# Tuning a nanobody against a bacterial nucleoside phosphorylase

The nanobody studied here covers a patch of strands and adjoining loops on bacterial pyrimidine/purine nucleoside phosphorylase, where aromatic side chains lie among charged ones. All structures and binding outcomes described are computed predictions, not measurements.

Target: MTYISPSQFANVSVTCKANLYFDGRVVSHSLTFADGSRKTLGLIYPGSYRFNTEAAEKMEIISGSCRVRIGGQEKWIGFAAGTWFEVPGNSSFEIAVEEGITEYVCSFV

Starting binder: QLQLVESGGGLVQAGGSMRLSCAASRNVIDYEMGWHRQAPGKQRELVAHILDDSPYAADSVKGRFTISRDNTKNTVYLQMNSLKVEDTAVYYCAAFNAFSQGNYWGQGTQVTVSS

Numbering runs sequentially along each chain, not by an antibody scheme. The binder makes contact mainly through its CDR3 loop, helped by CDR1 and the framework. Each mutant adds one binder substitution to the best design so far, and only improvements are carried forward.

## 1. Y to H at position 104

Is this mutant a weaker or stronger partner for the target?

Result: Weaker, by prediction. Y104 in CDR3 rests against target E54 and hydrogen-bonds to it. With histidine, the binder has no reliable placement, so the contacts leave the cause unclear.

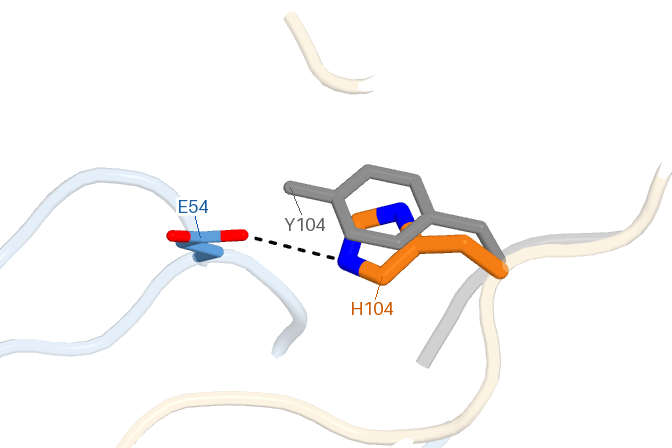
Y to H at position 104 beside target E54, with the old side chain gray, the new one orange and the target blue. Each close-up shows one of several predicted models, with close polar atoms joined by dashes; the text follows the consensus of the predictions, so the two can differ.

## 2. F to W at position 96

Does tryptophan here enhance binding?

Result: No, it reduces predicted binding. F96 in CDR3 lies against target R38 and F108. The mutant's position is uncertain, perhaps because the larger ring crowds these neighbours.

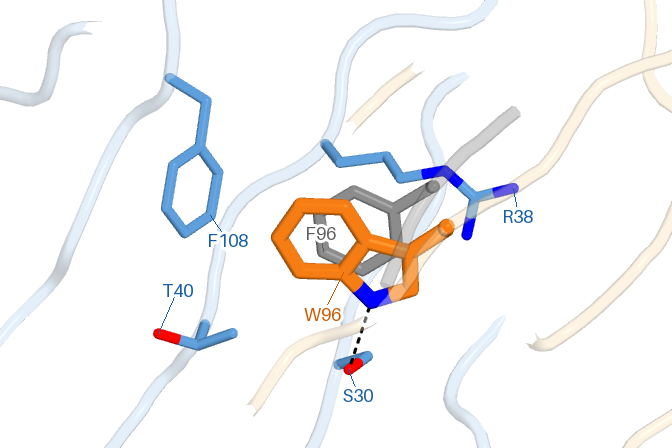
F to W at position 96, with target S30, R38, T40 and F108.

## 3. R to Y at position 26

Is this mutant stronger or weaker than the best design so far?

Result: Weaker, as modelled. R26 in CDR1 only grazes target E54, which does little to explain why the tyrosine mutant lacks a convincing fit.

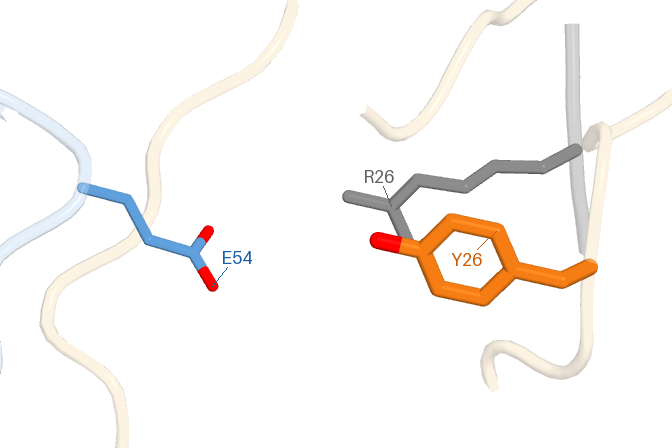
R to Y at position 26, with target E54.

## 4. S to A at position 100

If the binder carried alanine here, would binding get stronger?

Result: No, it is expected to weaken. S100 in CDR3 hydrogen-bonds to target E54 through both backbone and side chain. Alanine lacks the hydroxyl, which may be why no dependable complex emerges.

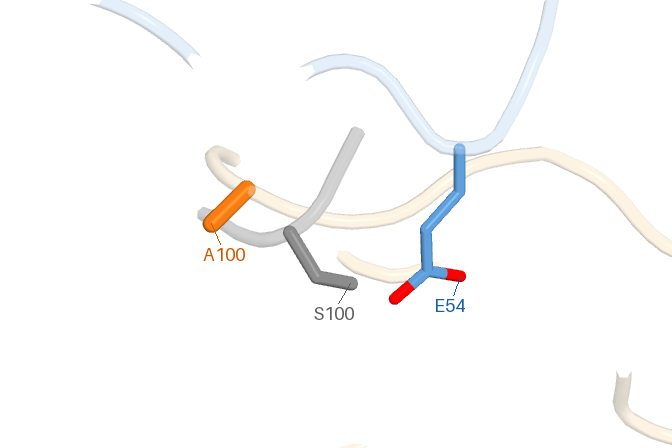
S to A at position 100, overlaid on the earlier pose, with target E54.

## 5. F to R at position 99

If this substitution were made, would binding suffer?

Result: Yes, predicted binding suffers. F99 in CDR3 sits against target N19 and Y21. Arginine leaves the placement in doubt, suggesting that a flexible, charged chain cannot replace a flat ring here.

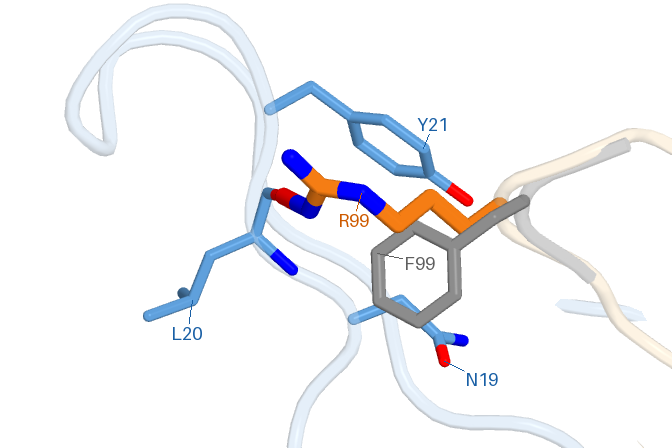
F to R at position 99, with target N19, L20 and Y21.

## 6. Q to R at position 101

Does arginine here make a weaker or stronger partner?

Result: Far stronger, by prediction, and the substitution is kept. Q101 in CDR3 touches target T53 and F108 and shares a backbone hydrogen bond with target A55. Arginine preserves these contacts, reaches target F51 and E57, and forms a salt bridge with the latter. Its length and positive charge probably suit a site with aromatic walls and an acidic partner.

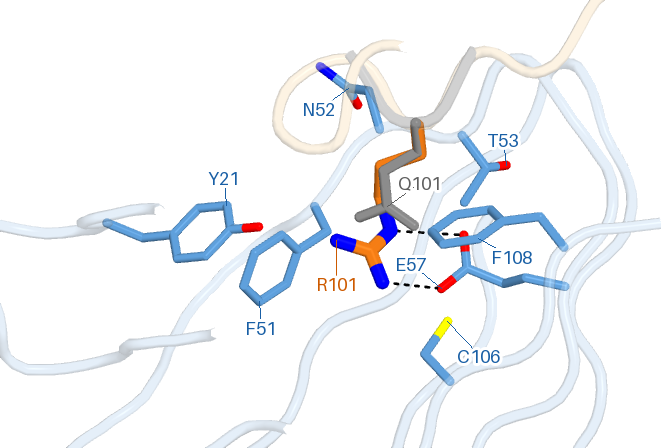
Q to R at position 101, with target residues including F51, T53, E57 and F108.

## 7. G to N at position 102

Does this mutant enhance binding?

Result: No, computed binding falls sharply. G102 in CDR3 just brushes target E54 and A55. Asparagine yields no trustworthy arrangement, possibly because the loop needs glycine's small size or backbone freedom.

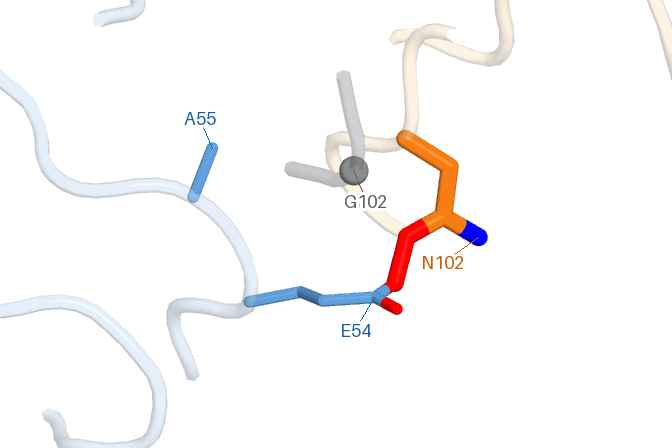
G to N at position 102, with target E54 and A55.

## 8. E to L at position 32

Is the leucine mutant stronger or weaker than the best design so far?

Result: Much weaker, as modelled. E32 in CDR1 forms a salt bridge with target R38. Uncharged leucine cannot, which plausibly explains why the binder finds no clear position.

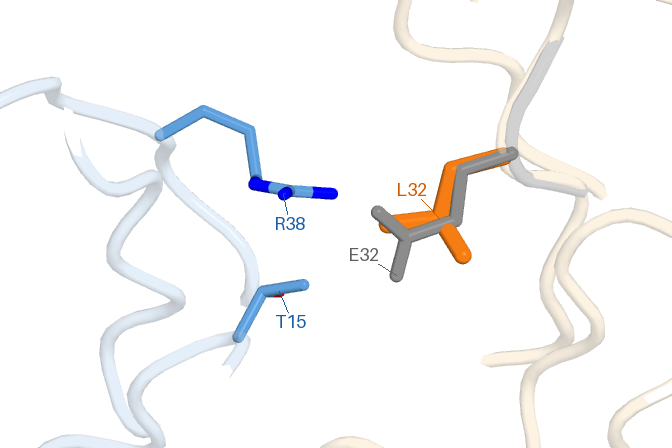
E to L at position 32, overlaid on the earlier pose, with target T15 and R38.

## 9. Y to H at position 104

If the binder carried this histidine alongside its R101, would binding get stronger?

Result: Yes, it is predicted to strengthen, and H104 is kept. Like tyrosine, histidine touches target E54 and hydrogen-bonds to it, while binder W105 loses contact with target G36. These contacts do not explain the gain. The same substitution fares worse in mutant 1, so its effect appears to depend on the surrounding sequence.

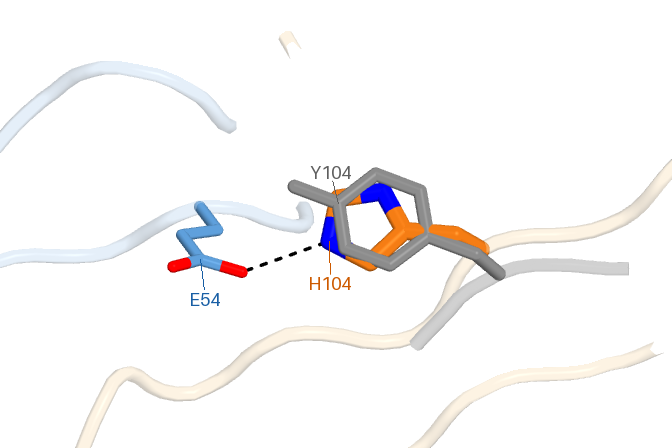
Y to H at position 104, with target E54.

## 10. R to P at position 26

Would binding suffer with proline here?

Result: Yes, predicted binding suffers badly. In the best design so far, binder R26 forms a salt bridge with target E54. Proline makes no lasting contact with the target, and it may also distort CDR1.

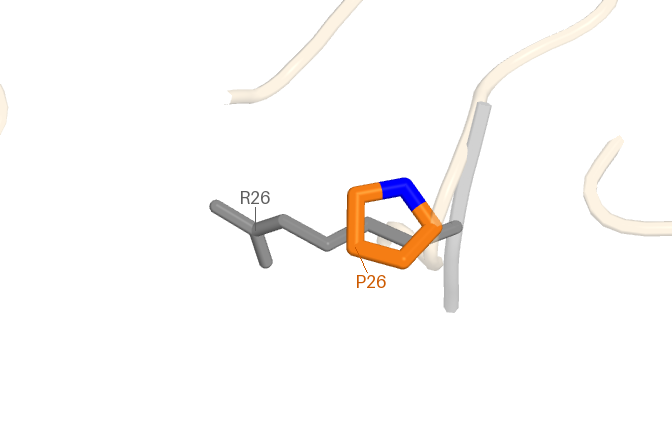
R to P at position 26, with the old binder overlaid on the new pose and no target residue near enough to draw.

## 11. F to Y at position 99

Is the tyrosine mutant a weaker or stronger partner?

Result: Neither, by prediction, so binder F99 stays. Tyrosine keeps the contacts with target N19 and Y21 and adds a hydrogen bond to the backbone of target L20, while binder W105 regains target G36. The shared ring seems to be what matters, and extra contacts need not bring a benefit.

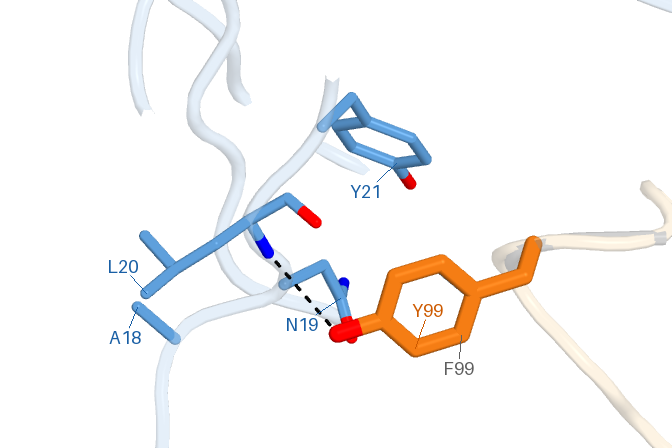
F to Y at position 99, with target A18, N19, L20 and Y21.

## 12. E to W at position 32

Does a large aromatic side chain here enhance binding?

Result: No, it greatly reduces modelled binding. Tryptophan cannot form the salt bridge to target R38, and the complex becomes uncertain. Together with the leucine mutant, this suggests that hydrophobic bulk cannot replace the negative charge.

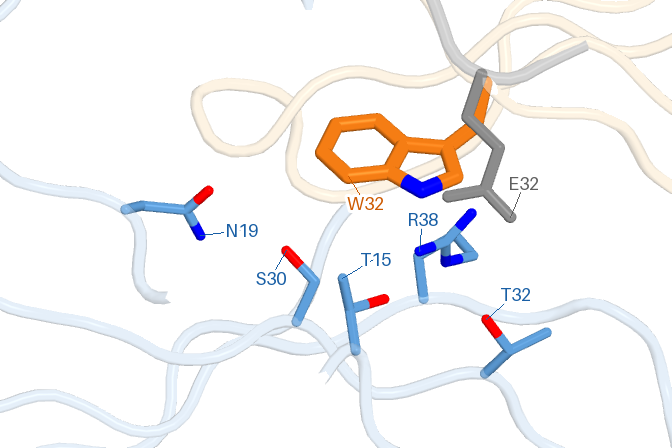
E to W at position 32, overlaid on the earlier pose, with target T15, N19, S30, T32 and R38.

## 13. N to W at position 103

Is this mutant stronger or weaker than the best design so far?

Result: Far weaker, as computed. N103 in CDR3 touches target F108 and hydrogen-bonds to the backbone of target V109. Tryptophan leans on target R38 instead. Binder R26 and S100 lose, respectively, a salt bridge and a backbone hydrogen bond to target E54, and binder F99 leaves target N19. The bulky ring probably shifts the wider interface.

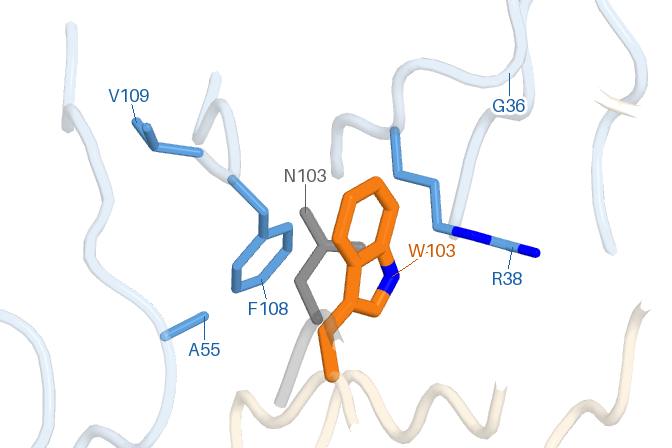
N to W at position 103, with target G36, R38, A55, F108 and V109.

## 14. R to P at position 101

If the binder carried proline here, would binding get stronger?

Result: No, it is expected to weaken greatly. Binder R101 pairs with target E57, lies along target F51, T53 and F108, and bonds to the target backbone at E54 and A55. Proline lacks the charge, reach and backbone NH, which likely accounts for the mutant's unresolved placement.

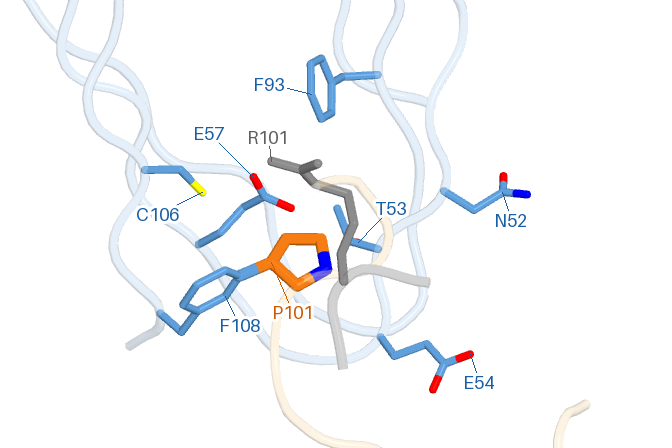
R to P at position 101, with target residues including T53, E54, E57 and F108.

## 15. S to G at position 100

If this serine became glycine, would binding suffer?

Result: Yes, severely, by prediction. No reliable complex remains. Like alanine, glycine has no hydroxyl to offer target E54, which again points to that hydrogen bond, and it may loosen the loop too.

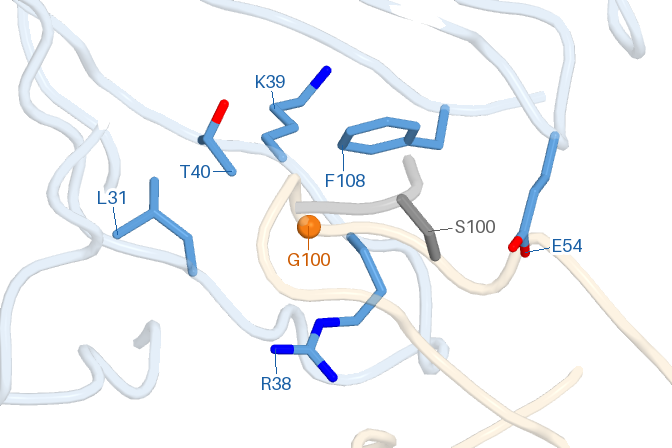
S to G at position 100, overlaid on the earlier pose, with target residues including R38, E54 and F108.

## 16. F to Y at position 96

Does tyrosine here make a weaker or stronger partner?

Result: Much weaker, as modelled. Adding only a hydroxyl to the ring beside target R38 and F108 leaves the fit doubtful. Since tryptophan also loses ground, the space may admit nothing larger than phenylalanine.

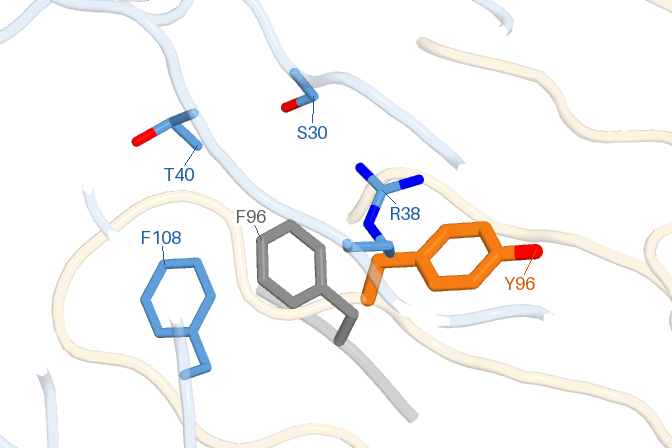
F to Y at position 96, with target S30, R38, T40 and F108.

## 17. G to Y at position 102

Does this substitution enhance binding?

Result: No, predicted binding drops steeply. Glycine skims target E54 and A55, whereas the tyrosine mutant cannot be placed with assurance. As with asparagine, a side chain may crowd or strain the loop.

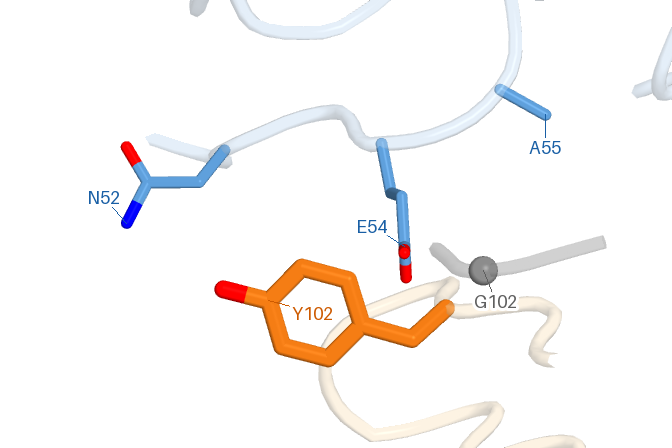
G to Y at position 102, with target N52, E54 and A55.

## 18. N to F at position 103

Is the phenylalanine mutant stronger or weaker than the best design so far?

Result: Stronger, as computed, and F103 is kept. It gives up the hydrogen bond to target V109 but rests against both R38 and F108 on the target. An aromatic face suits an arginine and another ring, and phenylalanine apparently fits without the disruption that tryptophan brings.

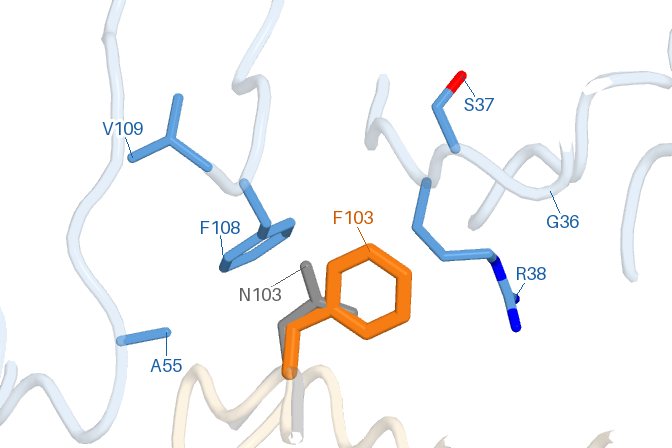
N to F at position 103, with target G36, S37, R38, A55, F108 and V109.

## What this target wants from a binder

The best design overall combines Q to R at position 101, N to F at position 103 and Y to H at position 104. It is predicted to bind far better than the start, with a confidently modelled interface.

Final binder: QLQLVESGGGLVQAGGSMRLSCAASRNVIDYEMGWHRQAPGKQRELVAHILDDSPYAADSVKGRFTISRDNTKNTVYLQMNSLKVEDTAVYYCAAFNAFSRGFHWGQGTQVTVSS

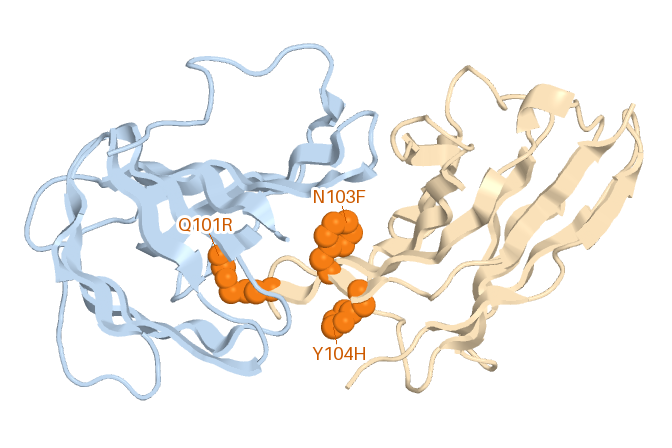
The final complex, with the target pale blue, the binder pale orange and the substituted side chains as orange spheres.

The predictions favor complementary charges: binder R101 for target E57, binder E32 for target R38 and binder R26 for target E54. Target E54 also accepts hydrogen bonds from binder Y31, S100 and H104, with histidine preferred to tyrosine at 104 only in the design carrying R101.

They also favor aromatic rings of the right size: phenylalanine at binder positions 96 and 103 against target R38 and F108, and phenylalanine or tyrosine at 99 against target N19 and Y21. In the binder, they argue against larger rings at 96 or 103, hydrophobic residues at 32, arginine at 99, tyrosine at 26, proline at 26 or 101, removing the hydroxyl at 100, and replacing the glycine at 102.